Designing a minibinder against an octopine/nopaline dehydrogenase family protein

The target was an NAD/NADP octopine/nopaline dehydrogenase family protein from Lactobacillaceae: MPCYPLASYLNLTLTPSNPILHTSRLYRLFKDYRPGKVYKHLPLFYEDWDDETTRLLFKCDAEVQELCQHLSEFDLSGIRSLKEHYGQVEVAAFSAKIRSIASFKGLKTPGLETAGGYLPDFSSRYFSADFAFGLKLILQVGNLAQVALPTCQMLMTWYESLPLKHQEVSCARYGLNTRADLVAFYGQ

The starting design was a 66-residue minibinder: MTREFPLLGMDDGDDPDDETFVEATLEDGELTVRQLDTTHPLVRVYVPDVEFPDEALAAIRAELEA

Backbone model:
Amino acid sequence: MPCYPLASYLNLTLTPSNPILHTSRLYRLFKDYRPGKVYKHLPLFYEDWDDETTRLLFKCDAEVQELCQHLSEFDLSGIRSLKEHYGQVEVAAFSAKIRSIASFKGLKTPGLETAGGYLPDFSSRYFSADFAFGLKLILQVGNLAQVALPTCQMLMTWYESLPLKHQEVSCARYGLNTRADLVAFYGQ
Amino acid sequence: MTREFPLLGMDDGDDPDDETFVEATLEDGELTVRQLDTTHPLVRVYVPDVEFPDEALAAIRAELEA
Repeated sequence: MPCYPLASYLNLTLTPSNPILHTSRLYRLFKDYRPGKVYKHLPLFYEDWDDETTRLLFKCDAEVQELCQHLSEFDLSGIRSLKEHYGQVEVAAFSAKIRSIASFKGLKTPGLETAGGYLPDFSSRYFSADFAFGLKLILQVGNLAQVALPTCQMLMTWYESLPLKHQEVSCARYGLNTRADLVAFYGQ
Repeated sequence: MTREFPLLGMDDGDDPDDETFVEATLEDGELTVRQLDTTHPLVRVYVPDVEFPDEALAAIRAELEA
């Protein structure tokens, strides 16, 4: 089991795995949701992973890597791309890898059973942590670094349109208002 | 006095839950390990009562001794 040192806590803050993996999948599963829509069937979250989800995920992953390259003040070598992490660089091979992970088999899409099928479960940590904290904070660091993450922003814009109680999460609450603030905060 | 603990990542390559982050120290031969909760990725929040497999503890010890 490899174990490696991380030079800065910023490596954890910008770790893309759940913040882009769960969020890209939720978008693909629920992007046509509107009040009153009921899904007759929900696919399994990982075991039914499709190539369209992988294409979306690869765009998000490239954007996070671009952000890391623009934060030259930091050693962010602990943040590997998802292609590197899973060892698959092509869409179909990556999707097949995700579907093959034994510990993910049988894991359900977050849904609430109702008459006629399912509604999205907006109380799931995939929404309340990975969108509301993980992805939101990645995007806010991107804003401070003046690096665009357009696909990640599209996911956030979709999430913000959903009829749920949105949390107030901001870098500003921790005194992070400029790029220099990032250096001061994480240089400890 | 605030002590800075080494921050470590752990990765076995194929396990999707393998992105584990810990703060660890080795003092007088005694290993202390605390897992970070990634729900709040700006602040250090620790997962309570975590048990680590022996191979994980050995890997952490080896990294701190290098």

Everything concluded here about binding, structures and outcomes alike, was computed rather than measured.

At the start, the binder's first strand paired with the target's N-terminal strand through backbone hydrogen bonds. Binder loop residues 36 to 44 lay against target helices carrying Tyr9, Leu12, Leu137 and Tyr174, while another binder loop reached target Ile101 and Phe104. Each variant made one replacement in the best design so far, called the parent.

1. Glu19Lys reversed a charge on the binder's second strand, where glutamate had hydrogen-bonded to target Ser17 and touched His85. Our model suggested that recognition of the target was essentially unaffected, and the parent stayed. Lysine only grazed target Tyr4 and Gly78, but binder Asp17 gained a hydrogen bond to target Tyr86, perhaps offsetting the losses.

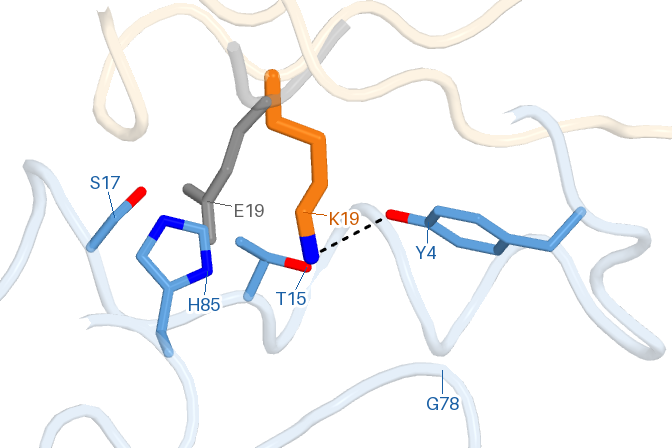
Glu19Lys, with the old side chain gray, the new one orange, and target residues including Ser17 and His85 blue. Here and below, any dashes link polar atoms that lie close in one sampled model; the discussion ignores those that don't recur across predictions.

2. Pro6Met replaced a first-strand proline that had no consistent target contact. Introducing it was predicted to raise binding, and this variant became the parent. The pose shifted: Met6 lay against target Tyr4 and paired with its backbone, while binder Glu4 took over from Leu7 as the partner of target Leu6. Proline lacks a backbone NH, so supplying one probably allowed this new register, or alignment of the strands.

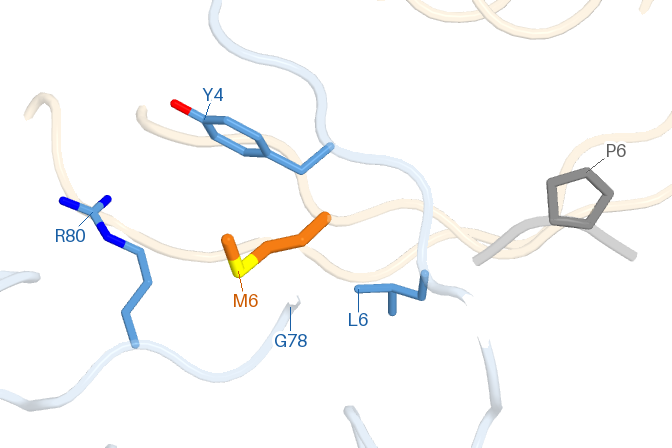
Pro6Met near target Tyr4 and Leu6, with the old binder laid onto the new pose.

3. Glu63His changed a binder helix residue that only brushed target Cys3 and Pro5. The modelled hold on the target became far looser, and the replacement was dropped. No reliable pose emerged, and the glutamate's faint contacts did not explain so large a loss.

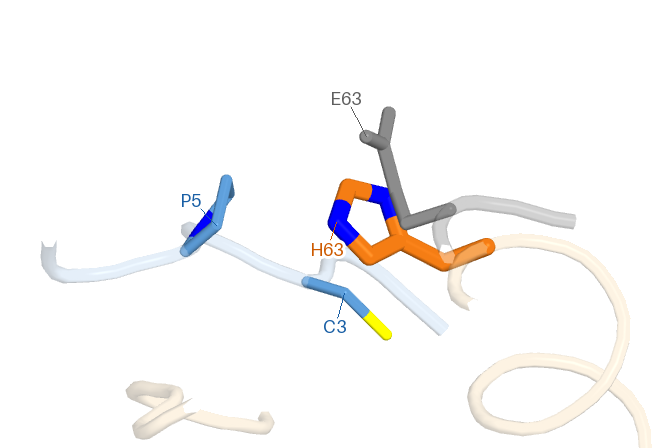
Glu63His beside target Cys3 and Pro5.

4. Glu4Leu altered the strand residue that paired with target Leu6 and touched Tyr9. When it was applied, predicted binding persisted about unchanged, so the parent stayed. Leucine kept the backbone bond and rested against target Ser8 and Tyr9, suggesting that the backbone mattered more here than the side chain.

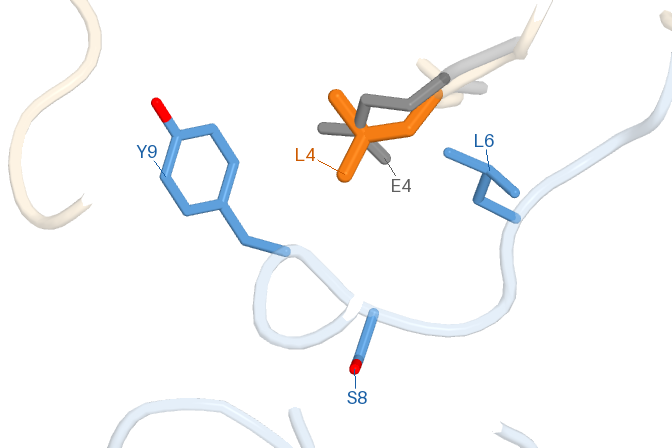
Glu4Leu with target Leu6, Ser8 and Tyr9.

5. Asp15Asn removed a charge from a loop residue that skimmed target Ile101, Ser103 and Phe104. The bottom line was improved predicted binding, and the replacement was carried forward. Asparagine settled against target Ile101, and binder Asp17 gained a salt bridge to target Lys97. A neutral amide probably cost less than a carboxylate to place beside a hydrophobic surface.

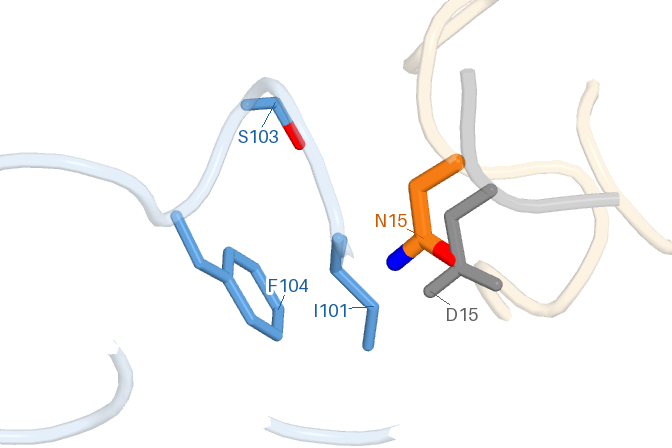
Asp15Asn with target Ile101, Ser103 and Phe104.

6. Leu42His put a polar ring where leucine had nestled among target Leu137, Cys171, Tyr174 and Leu176. Versus the parent, it was predicted to bind worse and was set aside. Histidine hydrogen-bonded to target Tyr186 but gave up Leu137 and Cys171. The new bond apparently did not repay the lost hydrophobic packing.

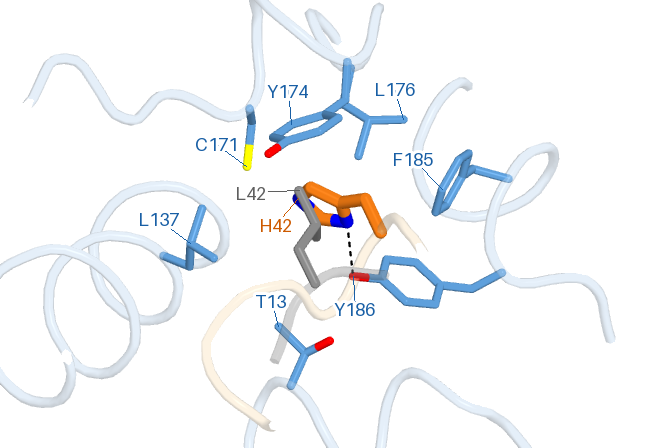
Leu42His among target Leu137, Cys171, Tyr174, Leu176 and Tyr186.

7. Met6Pro restored the original residue where methionine had paired with and leaned on target Tyr4. Our model suggested that this greatly hindered recognition, so Met6 stayed. Proline made no lasting contact, and the pose shifted, with binder Leu7 again pairing with target Leu6. This supported the inference that the parent's register needed a backbone NH at binder position 6.

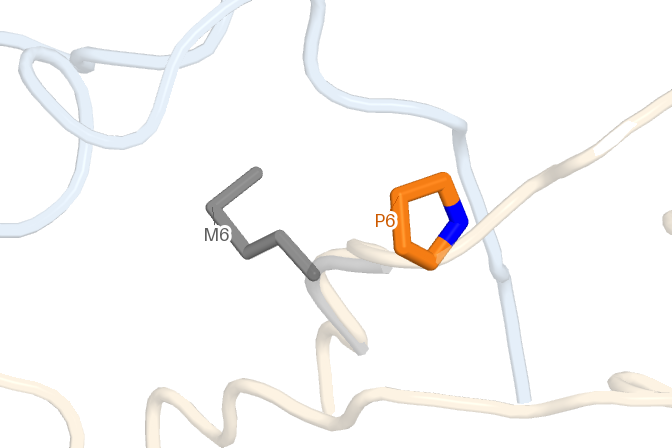
Met6Pro, with the old binder laid onto the new pose and no target residue near enough to draw.

8. Phe5Trp enlarged a strand residue that lay across target Cys3, Tyr4 and Pro5. Introducing it was predicted to lower binding sharply, and it was discarded. Tryptophan found no stable contact, and in the shifted pose binder Leu7 displaced Glu4 opposite target Leu6. The larger ring probably did not fit the space phenylalanine had occupied.

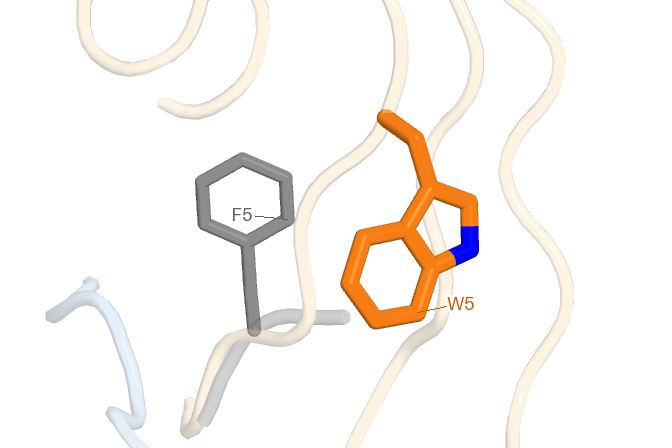
Phe5Trp, with the old binder overlaid on the new pose and no target residue within drawing range.

9. Leu7Lys placed a charge on the strand where leucine had touched target Met1 and Cys3. The computed hold on the target was much looser, and Leu7 was retained. Lysine paired with the backbone of target Tyr4, and binder Phe5 with target Leu6, a slip of one residue. Leucine's hydrophobic contacts may have helped fix the register.

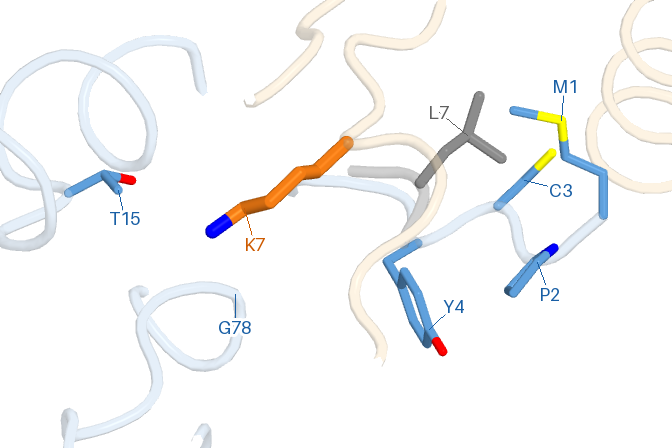
Lys7 from the Leu7Lys replacement, near target Met1, Pro2, Cys3 and Tyr4.

10. Met6Glu put an acid at the position that paired with and packed against target Tyr4. When it was applied, binding was expected to remain about the same, and the parent stayed. Glutamate kept the backbone bond and traded the packing for a salt bridge to target Arg80. That two such different side chains served again pointed to the backbone as the main requirement.

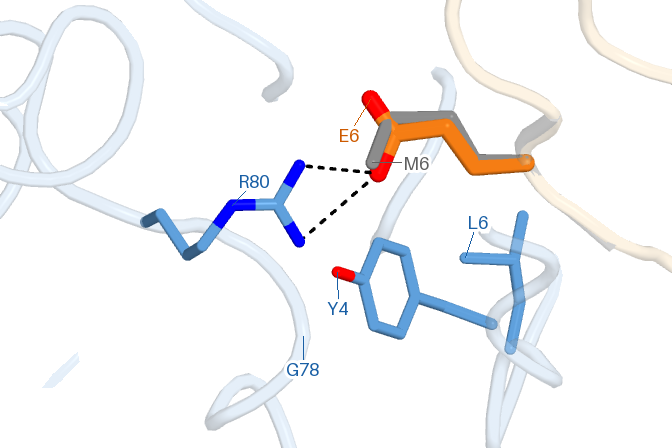
Met6Glu with target Tyr4, Leu6 and Arg80.

11. Pro41Leu replaced a loop proline that touched target Leu137 and hydrogen-bonded through its backbone to target Thr13. The net result was poorer predicted binding, so proline was kept. Leucine lost the bond and made only glancing contact with target Tyr9, Thr13, Leu137 and Tyr186. Here proline's rigidity probably held the loop in a useful shape.

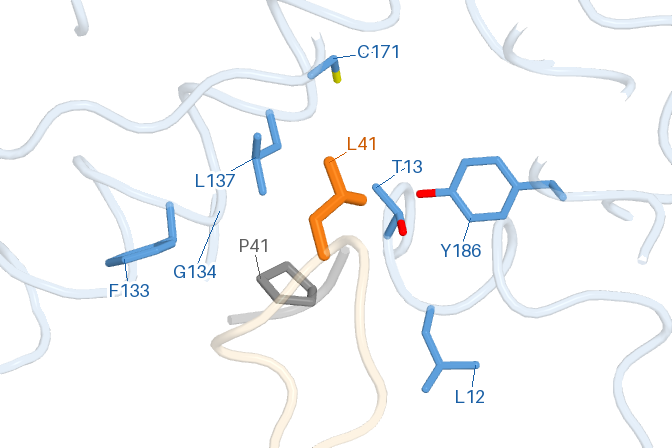
Pro41Leu near target Thr13, Leu137 and Tyr186.

12. Leu8Phe enlarged a strand residue that paired with target Pro2 and rested against Pro2 and Tyr4. Versus the parent, it was modelled to bind far worse and was rejected. Phenylalanine kept those contacts and reached target His85, but binder Leu7, Asp12 and Asp17 lost contacts with target Met1, Ser103 and Tyr86, respectively. The added bulk may have disturbed the surrounding interface.

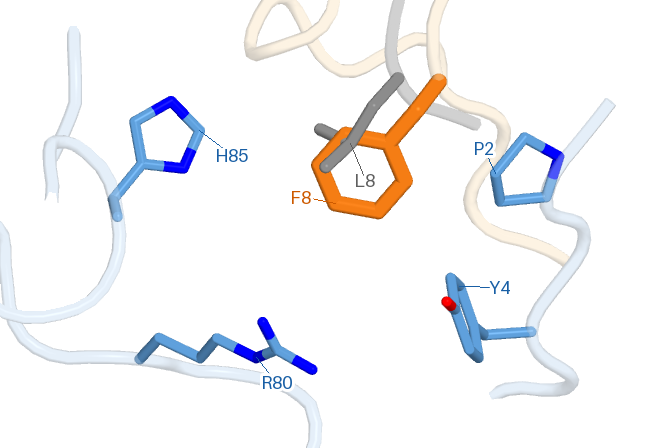
Leu8Phe with target Pro2, Tyr4, Arg80 and His85.

13. Asp17Tyr replaced a loop residue that formed a salt bridge with target Lys97, touched His85 and Tyr86, and made a backbone hydrogen bond to His85. Our model suggested enhanced recognition, and this variant became the parent. Tyrosine preserved the contacts with target His85 and Tyr86, packed against Lys97 and Ile101, and hydrogen-bonded to Lys97. Broader packing with a polar bond probably outweighed the lost salt bridge.

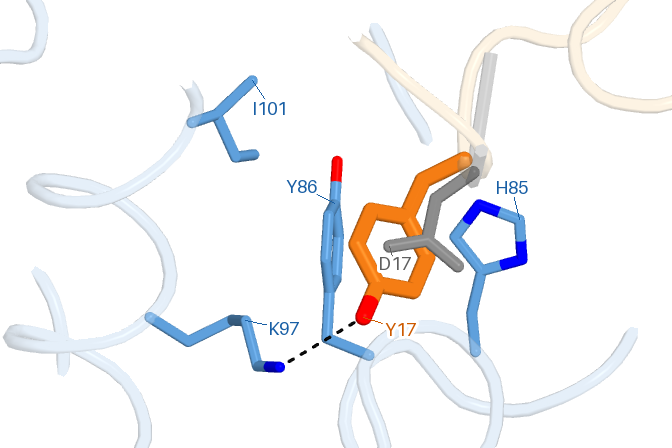
Asp17Tyr among target His85, Tyr86, Lys97 and Ile101.

14. Leu8Phe was made in the Tyr17 parent, where leucine still engaged target Pro2 and Tyr4. Introducing it was predicted to lower binding, and Leu8 stayed. Phenylalanine kept target Pro2 and reached His85 but left Tyr4, while binder Asp14 lost target Ser103. In both backgrounds, the ring seemed to gain its contact at the expense of others.

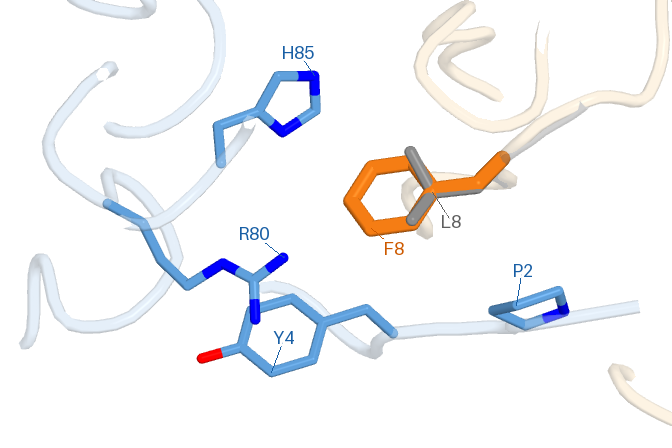
Leu8Phe beside target Pro2, Tyr4, Arg80 and His85.

15. Arg44Met removed the charge from a loop residue lying against target Tyr9. The predicted hold on the target was looser, and arginine was retained. Methionine touched the same tyrosine, so the contacts left the difference unexplained.

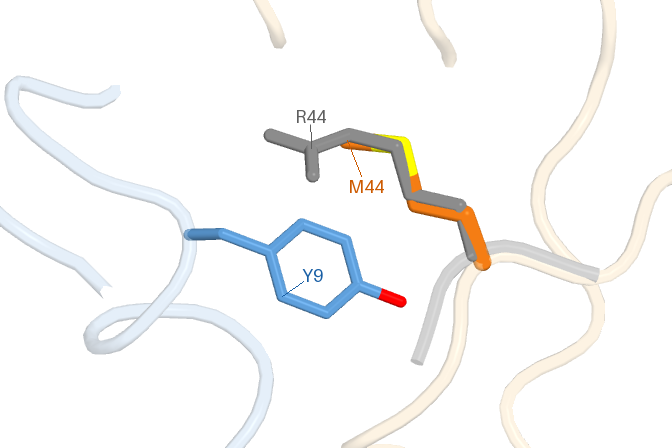
Arg44Met beside target Tyr9.

The best design carried Pro6Met, Asp15Asn and Asp17Tyr, had a confidently modelled interface, and was predicted to bind far better than the start: MTREFMLLGMDDGDNPYDETFVEATLEDGELTVRQLDTTHPLVRVYVPDVEFPDEALAAIRAELEA

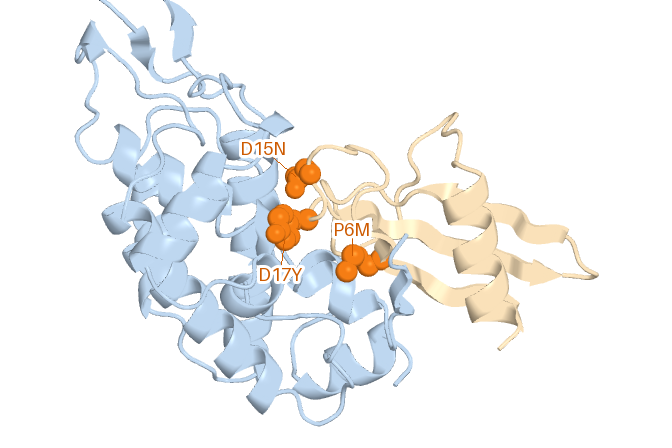
The final complex, with the target pale blue, the binder pale orange, and side chains that differ from the start as orange spheres.

The predictions favored a binder strand paired through positions 4, 6 and 8 with target Leu6, Tyr4 and Pro2. Binder position 4 accepted glutamate or leucine, and position 6 methionine or glutamate, but not proline. Their neighbors appeared to need hydrophobic side chains of a particular size: Phe5 rather than tryptophan, Leu7 rather than lysine, and Leu8 rather than phenylalanine.

In the binder loop facing target Lys97 and Ile101, the predictions favored a neutral amide at position 15 and a hydrogen-bonding aromatic at 17, while nearby strand position 19 tolerated either charge. In the other contact loop, they favored rigid Pro41 over leucine and aliphatic Leu42 over histidine. They also favored keeping binder Arg44 and Glu63, whose modest contacts gave little warning of the cost of replacing them.